The target is a bacterial PEP-utilising enzyme mobile domain-containing protein.

Target sequence: MMTRELSKSPSERLRVPGCVVRFTTESGMMKIGHGEITSGKGCTGVLRVVQSIQDVLELMQGDLSETIVLTTSASATTLTPIFPKIKGIICTAGGPTSHLAIVAREFGLPCVMGSEIHYDGQLDGQRVSFNDEGEIFLASHE

Starting minibinder sequence: SFEDDVAFLAYTYRFTSLLENGDEEGARRTFREYLRYLRRNVKDPAYRRSSRELFERIRRILVRVHREEQARQ

A model of the two together, with the target as the first chain:
């Protein structure tokens, strides 16, 4: 007999966050994902989730100099107006030949494509970084 | 101002979309229209200068990308 409690698979209970602790020991950083670096080098900043033009407009009301945009679209079209102002991009789709990657490269903008994010909490507004290997970290405030 | 930021976003988005659809003339007109917007509506000279420079940077890069994409097709 299947119940709601049994829908939580045993593998989820066996995947303890403690396996990630080894990646968080330096500067309080916890690895939350990885992708492919397609332009620039690693960077650190404040993550902001962008899903629409309305999100871009909201971002423009503040200081973007520390902003790393997280997006699910591999197209640069919506984000291009803020490319000169932001610090980097993390995208959960596409790869090095995607429109977003090509345009970001021309702007000299650090960019990670095809990212897999393994984090259950709120990412918007958090300090994050990614390195030259495409590993993505949630950084603690210091 | 908020209204000027909205205009910058709207004009740059329209420029980008027209260029991606192959309408280079429409994109050029859009840039000229934005310069006219700045002259007529934006009093702060620093904002006018910085916004024009940002849009020009966006324009140069996007035109280069567009033409390189066409050369591959």
């Amino acid at each position: 007999m299947m119940t709601r409690e049994l829908s939580k698979s045993p593998s989820e209970r066996l995947r303890v966050p403690g396996c990630v602790v080894r990646f968080t020991t330096e500067s309080g950083m916890m690895k939350i994902g990885h992708g492919e670096i397609t332009s620039g080098k690693g960077c650190t900043g404040v993550l902001r989730v962008v899903q629409s033009i309305q999100d871009v407009l909201e971002l423009m009301q503040g200081d973007l100099s520390e902003t790393i945009v997280l997006t699910t679209s591999a197209s640069a079209t919506t984000l291009t107006p803020i490319f000169p102002k932001i610090k980097g991009i993390i995208c959960t789709a596409g790869g090095p030949t995607s429109h977003l990657a090509i345009v970001a490269r021309e702007f000299g903008l650090p960019c990670v494509m095809g990212s897999e994010i393994h984090y259950d909490g709120q990412l918007d507004g958090q300090r994050v970084s990614f390195n030259d290997e495409g590993e993505i970290f949630l950084a603690s405030h210091e | 101002s908020f209204e000027d930021d909205v205009a910058f976003l709207a004009y740059t988005y329209r420029f980008t979309s027209l260029l991606e659809n192959g309408d280079e003339e429409g994109a050029r007109r859009t840039f000229r229209e934005y310069l006219r917007y700045l002259r007529r509506n934006v009093k702060d000279p620093a904002y006018r200068r910085s916004s024009r420079e940002l849009f020009e940077r966006i324009r140069r890069i996007l035109v280069r990308v567009h033409r390189e994409e066409q050369a591959r097709q």

Every structure, gain, loss and tie described here is computed rather than measured.

## Candidate 1: Val6Leu + Val65Asn

Val6, in the binder's first helix, rests on target Leu57, while Val65, in its third, meets target Ile102 and Glu106. The predicted call on this pair is far worse than the starting design. No reliable bound arrangement emerges. Putting a polar amide against a hydrophobic isoleucine may be costly, but either edit could be responsible.

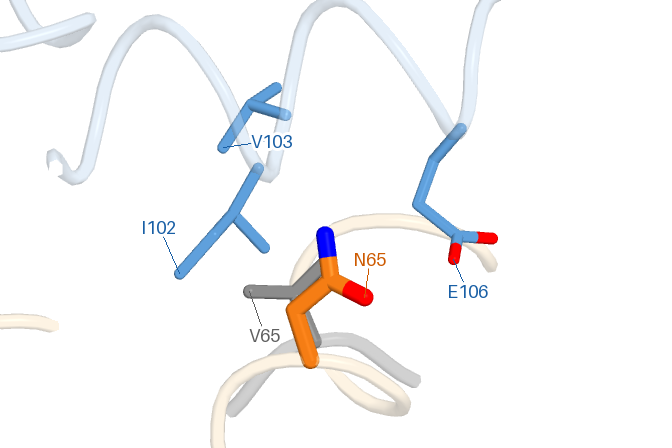
Val65Asn, with the old side chain in gray, the new one in orange, and target Ile102, Val103 and Glu106 in blue. Dashes in these pictures mark polar contacts in a single prediction; the text counts only contacts that most of the models share.

## Candidate 2: Glu20Met + Arg72Lys

Binder Glu20 in helix 1 hydrogen-bonds to target Thr77; Arg72, at the end of helix 3, has no lasting partner. With both edits in place, the binder is predicted to underperform the current lead, still the starting design. Met20 lies against target His99, and Lys72 stays free. The new contact probably fails to repay the lost hydrogen bond.

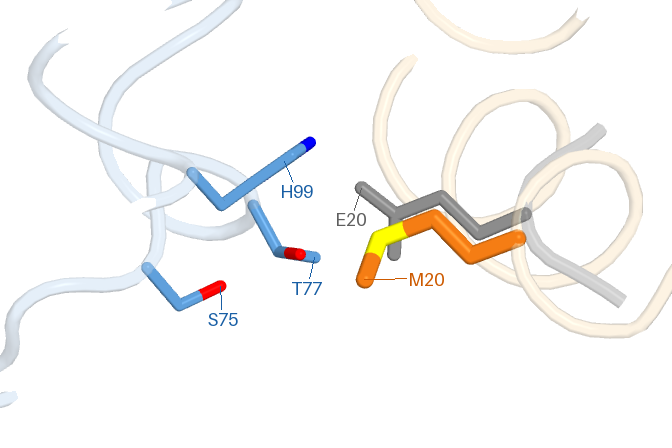
Glu20Met beside target Ser75, Thr77 and His99.

## Candidate 3: Leu62Phe

Binder Leu62 in helix 3 touches target Thr80. Here the edit raises predicted binding, and this design becomes the current lead. Phe62 keeps that contact and reaches target Ala76, Phe83, Val103 and Phe107. The larger ring likely fills a mostly hydrophobic hollow, outweighing some lost helix 1 contacts with target Met60 and Pro81.

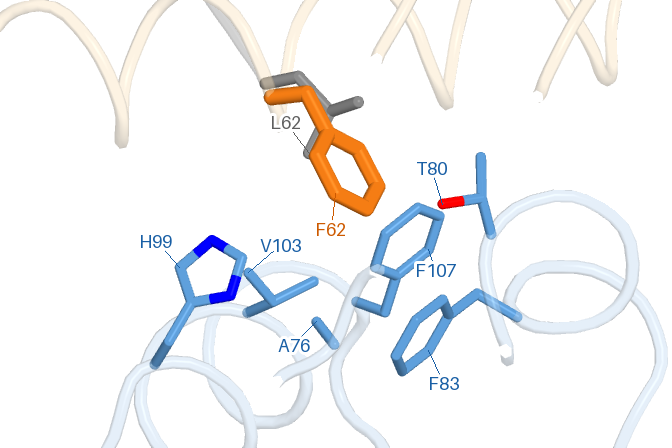
Leu62Phe among target Ala76, Thr80, Phe83, Val103 and Phe107.

## Candidate 4: Glu20Asp + Ile61Leu

Binder Glu20 bonds to target Thr77, and Ile61 in helix 3 leans on target Glu106 and Phe107. Incorporating the pair is expected to reduce affinity sharply. The binder finds no convincing placement, so contacts cannot explain the loss. Both edits look conservative, yet aspartate has less reach and leucine branches at a different carbon.

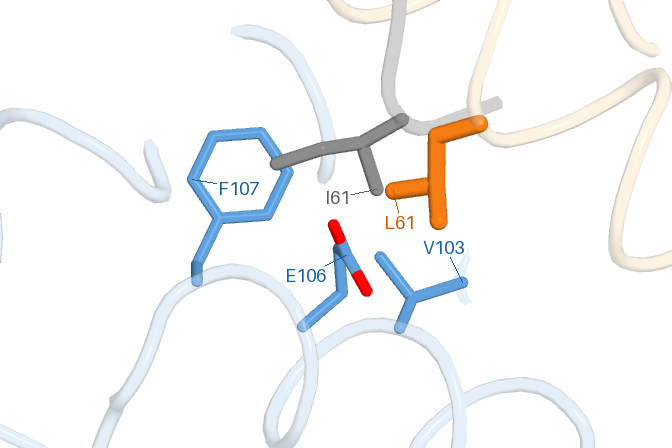
Ile61Leu near target Val103, Glu106 and Phe107.

## Candidate 5: Leu9Asn + Arg57Ala

Binder Leu9 in helix 1 covers target Val56, Leu57 and Met60. Arg57 in helix 3 lies along target Phe107 and hydrogen-bonds to its backbone. The edits leave a weaker predicted binder. Asn9 touches target Met60 and Pro81, while Ala57 only grazes Phe107. Poorer hydrophobic cover and the missing bond may both contribute.

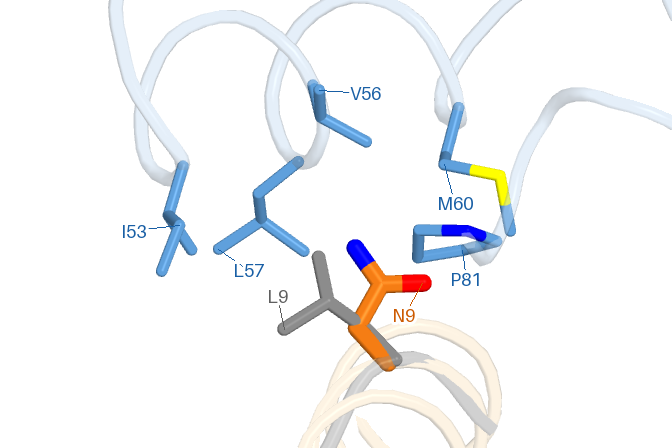
Leu9Asn with target Val56, Leu57, Met60 and Pro81.

## Candidate 6: Ile58Val

Binder Ile58 in helix 3 sits among target Thr80, Pro81, Pro84 and Phe107. For this edit, the computed call is worse. Of those partners, Val58 keeps only Pro84. Valine is just one carbon smaller, but that carbon apparently lets the side chain bridge separate stretches of the target.

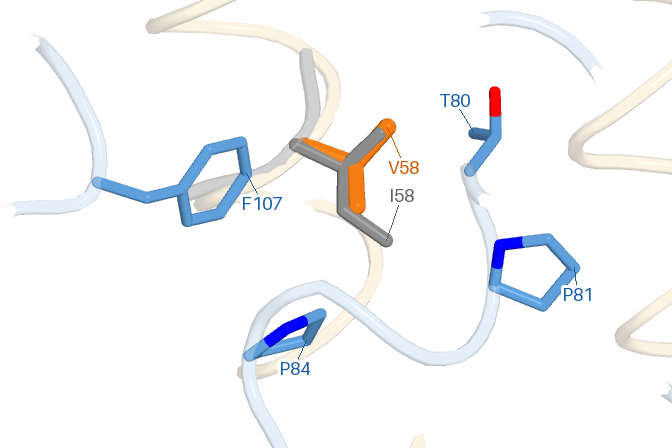
Ile58Val among target Thr80, Pro81, Pro84 and Phe107.

## Candidate 7: Arg57Lys + Arg64Val

Binder Arg57 bonds to the backbone of target Phe107, and Arg64, two turns along, forms a salt bridge with target Glu106. With these edits in place, the binder is predicted to fall far short of the current lead. Lys57 still touches Phe107 but loses the bond, and Val64 has no stable contact. Removing both polar links is the likely cost.

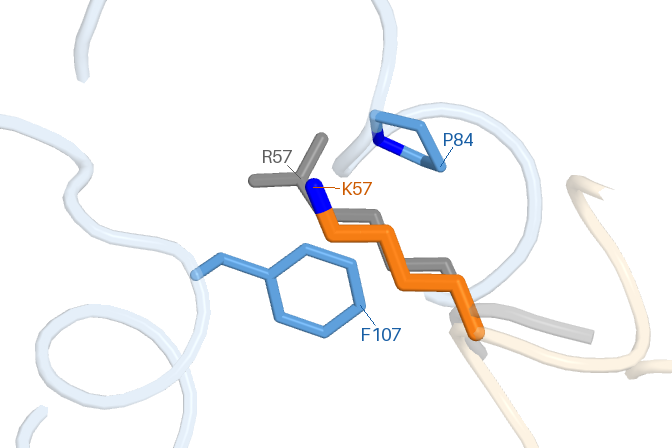
Arg57Lys beside target Pro84 and Phe107.

## Candidate 8: Phe62Tyr

Binder Phe62 nestles among target Ala76, Thr80, Phe83, Val103 and Phe107. Here one added hydroxyl greatly lowers modelled binding. Tyr62 hydrogen-bonds to target Thr80 and touches His99 and Val103, but leaves Ala76, Phe83 and Phe107. Accommodating the hydroxyl seems to draw the ring from its aromatic neighbours, so a new hydrogen bond need not be a net gain.

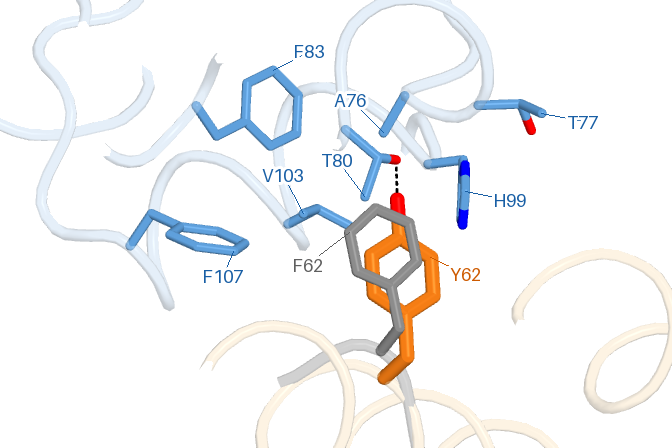
Phe62Tyr among target Thr80, Phe83, His99, Val103 and Phe107.

## Candidate 9: Phe8Leu

Binder Phe8 in helix 1 spans target Met60 and Pro81. Incorporating leucine is predicted to reduce affinity. Leu8 reaches only Met60, and binder Tyr13 loses its contact with target Pro81 and its bond to the Thr78 backbone. The broad ring probably helps seat this helix.

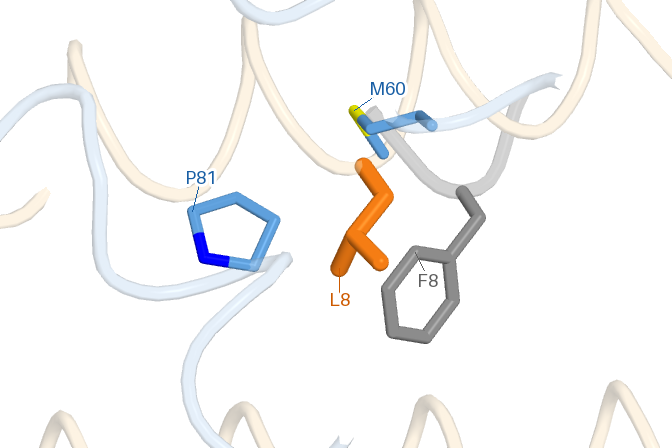
Phe8Leu with target Met60 and Pro81.

## Candidate 10: Phe8Tyr + Val65Ile

Binder Phe8 contacts target Met60 and Pro81, while Val65 now meets target Ile102 and Val103. The pair yields a stronger predicted binder, which becomes the current lead. Tyr8 keeps its packing and adds a hydrogen bond to the Pro81 backbone; Ile65 touches target His99 and Ile102. Either the bond or the added hydrophobic bulk could help, and contacts shift elsewhere too.

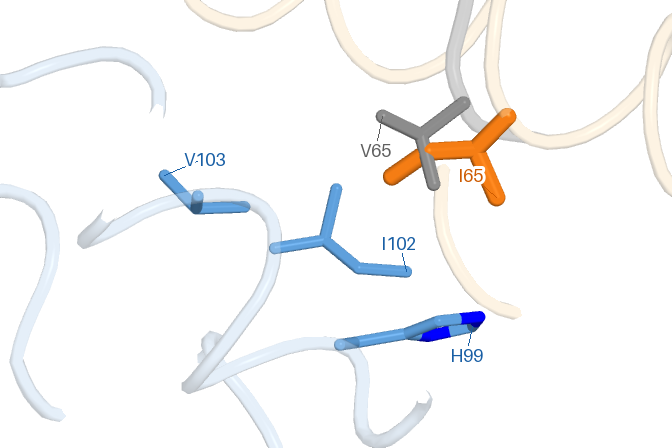
Val65Ile near target His99, Ile102 and Val103, with the old binder laid onto the new pose.

## Candidate 11: Thr16Ala

Binder Thr16 in helix 1 touches target Ala76 and Thr77 and hydrogen-bonds to Thr80. The predicted call is no real difference, so the current lead stays. Ala16 only brushes Thr80, but binder Tyr13 regains target Pro81 and its bond to the Thr78 backbone, which may offset the loss.

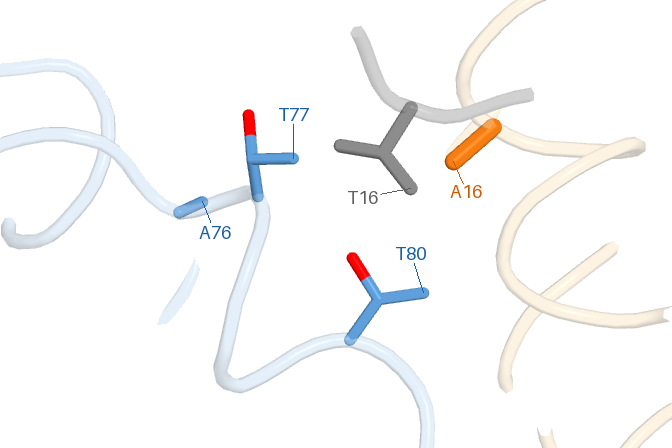
Thr16Ala beside target Ala76, Thr77 and Thr80.

## Candidate 12: Arg57Met + Phe62Met

In the current lead, Arg57 touches target Phe107 and bonds to the Glu106 backbone, while binder Phe62 meets target His99 and Val103. With both methionines in place, the binder is expected to underperform. Met57 contacts target Pro84 and Phe107, and Met62 contacts target Thr80 and Val103. These flexible chains probably cannot make up for a hydrogen bond and a rigid ring.

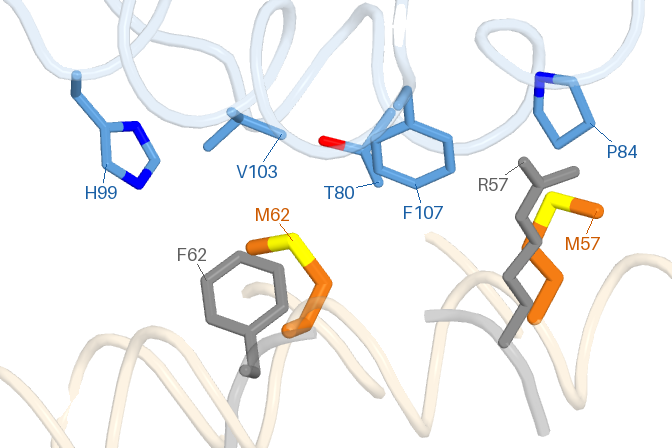
Arg57Met + Phe62Met near target Thr80, Pro84, Val103 and Phe107, with the old binder overlaid on the new pose.

## Candidate 13: Leu9Tyr + Tyr13Thr

Binder Leu9 lies against target Ile53, Val56, Leu57, Met60 and Pro81; Tyr13, a turn along, touches target Ile53 and Thr77. Here the edits lower predicted binding steeply. Tyr9 bonds to the target's Thr78 backbone but gives up Met60, and Thr13 scarcely reaches Thr77. Shrinking position 13 may leave a gap, though a hydroxyl at 9 could also disturb the fit.

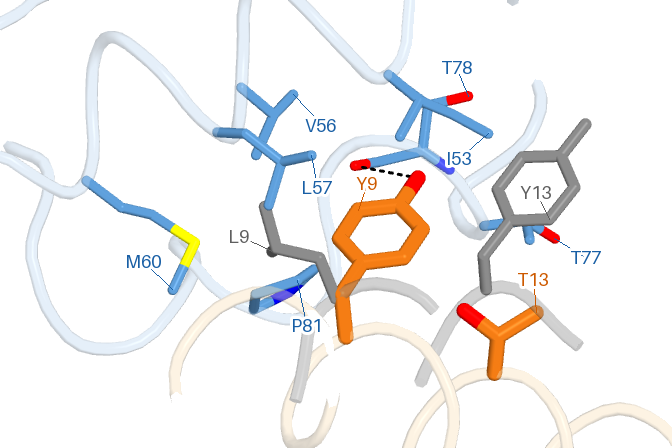
Leu9Tyr + Tyr13Thr with target Ile53, Met60, Thr77, Thr78 and Pro81.

## Candidate 14: Ser17Pro + Ile61Val

Binder Ser17 in helix 1 skims target Thr77, and Ile61 contacts target Val103, Glu106 and Phe107. Incorporating both edits reduces computed affinity. Pro17 settles against Thr77, while Val61 loses Phe107. That loss may matter, as may helix strain from proline, which lacks the backbone hydrogen needed for helical bonding.

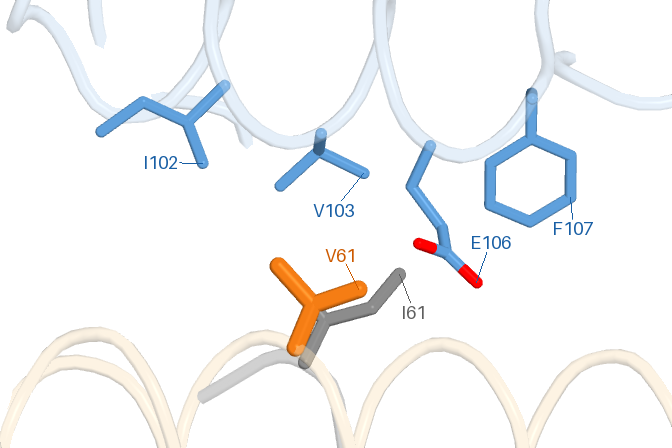
Ile61Val beside target Val103, Glu106 and Phe107.

## Candidate 15: Leu54Tyr

Binder Leu54 in helix 3 rests on target Pro84 and Phe107. The edit leaves a binder predicted to be about equally good, and is not kept. Tyr54 retains both contacts and hydrogen-bonds to the target's Thr80 backbone. The cost of stripping water from these polar groups may cancel the gain.

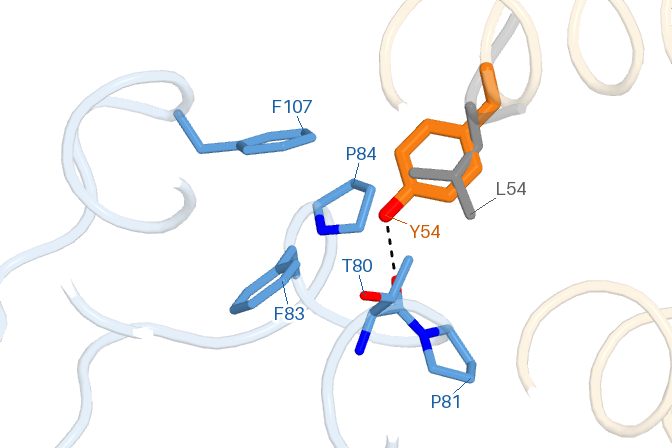
Leu54Tyr near target Thr80, Pro84 and Phe107.

## Candidate 16: Thr16Ala + Leu54Ala

Binder Thr16 engages target Ala76, Thr77 and Thr80, and Leu54 touches target Pro84 and Phe107. The computed call is better, and both edits enter the current lead. Ala16 hardly meets Thr80, and Ala54 keeps only Pro84. However, binder Tyr8 gains target Lys85, and Tyr13 regains target Pro81 and the Thr78 backbone bond.

Since Thr16Ala alone is neutral, the gain points to Leu54Ala, at least alongside Ala16. Less bulk may let the neighbouring side chains settle more favorably.

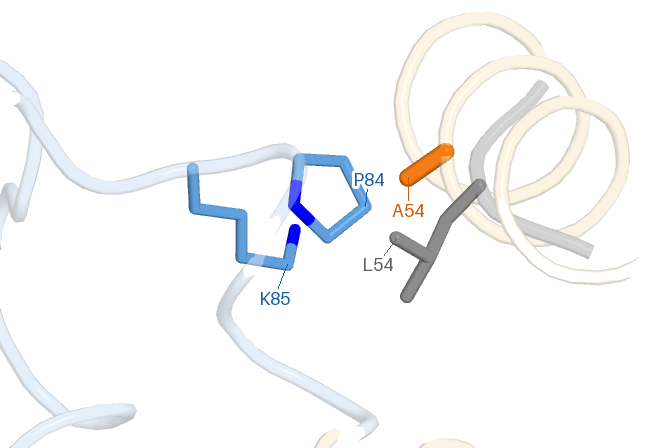
Leu54Ala beside target Pro84 and Lys85, with the old binder superimposed on the new pose.

## Candidate 17: Tyr13Val + Phe62Val

Binder Tyr13 contacts target Ile53, Thr78 and Pro81, while Phe62 now meets target Thr80, Phe83, Val103 and Phe107. With both valines in place, the binder is predicted to trail the current lead. Val13 keeps Ile53 and Pro81 but loses the Thr78 bond, and Val62 makes no lasting contact. Valine appears too short to stand in for these rings.

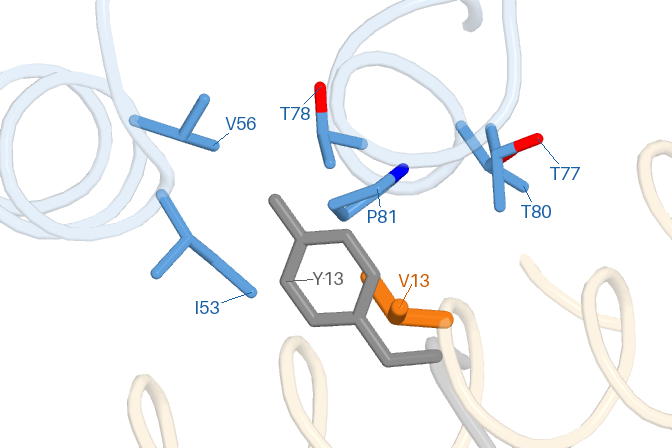
Tyr13Val with target Ile53, Thr78 and Pro81.

## Candidate 18: Tyr8Phe + Tyr13Lys

Binder Tyr8 and Tyr13 hydrogen-bond to the target backbone at Pro81 and Thr78, respectively. Here the pair lowers expected binding. Phe8 still spans target Met60 and Pro81, and Lys13 touches target Ile53 and Thr77, but both bonds vanish. This suggests that the hydroxyls are useful, without separating their contributions.

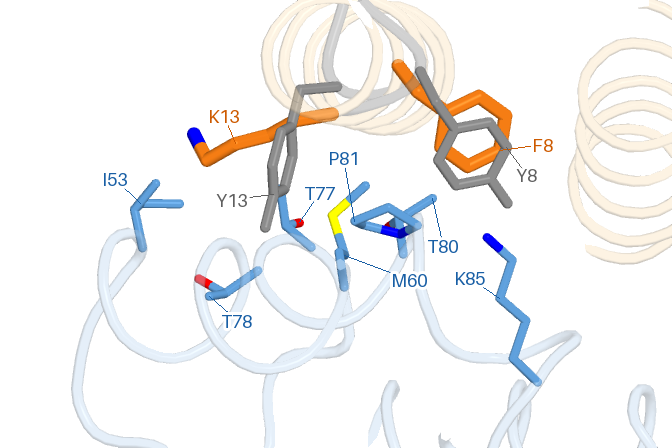
Tyr8Phe + Tyr13Lys among target Ile53, Met60, Thr78, Pro81 and Lys85.

## Candidate 19: Phe2Arg + Leu9Phe

Binder Phe2, at the start of helix 1, touches target Leu57 and Gln61; Leu9 covers target Val56, Leu57, Met60 and Pro81. Incorporating the pair is predicted to leave affinity about unchanged, so the current lead stands. Arg2 has no steady partner, and Phe9 trades target Pro81 for Ile53. Both positions may be tolerant, or the effects may cancel.

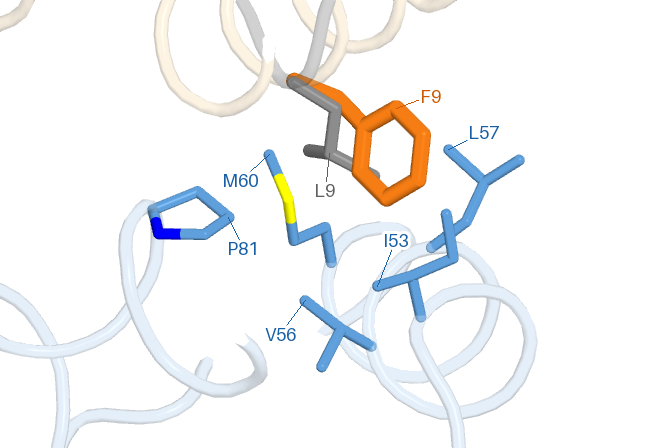
Leu9Phe among target Ile53, Val56, Leu57, Met60 and Pro81.

## The resulting design

The best design is candidate 16, which carries Phe8Tyr + Thr16Ala + Leu54Ala + Leu62Phe + Val65Ile and is predicted to bind far better than the start.

Final sequence: SFEDDVAYLAYTYRFASLLENGDEEGARRTFREYLRYLRRNVKDPAYRRSSREAFERIRRIFVRIHREEQARQ

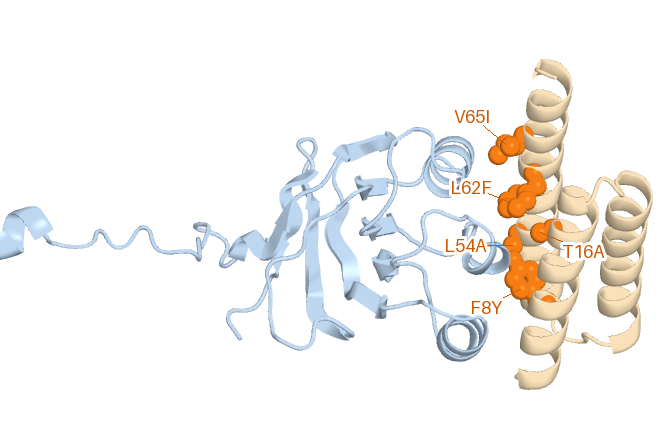
The whole final complex, with the target in pale blue, the binder in pale orange and side chains that differ from the start as orange spheres.

## What the predictions favor

On binder helix 3, the predictions favor phenylalanine at 62 against target Thr80, Phe83, Val103 and Phe107, and isoleucine at 58 bridging Pro81, Pro84 and Phe107. Paired edits suggest, less directly, isoleucines at 61 and 65, with Arg57 bonding to the target backbone and Arg64 pairing with target Glu106.

On helix 1, they favor an aromatic ring at 8 across target Met60 and Pro81, and a hydrophobic side chain at 9 over target Val56, Leu57 and Met60. Tyrosines at 8 and 13 can add backbone hydrogen bonds while keeping their packing. Alanines suit binder positions 16 and 54 together.

The predictions argue against a hydroxyl on the ring at 62, smaller side chains at 8 or 58, and probably the loss of the arginines' polar links or a proline within helix 1. An extra hydrogen bond looks worthwhile only where the hydrophobic fit around it survives.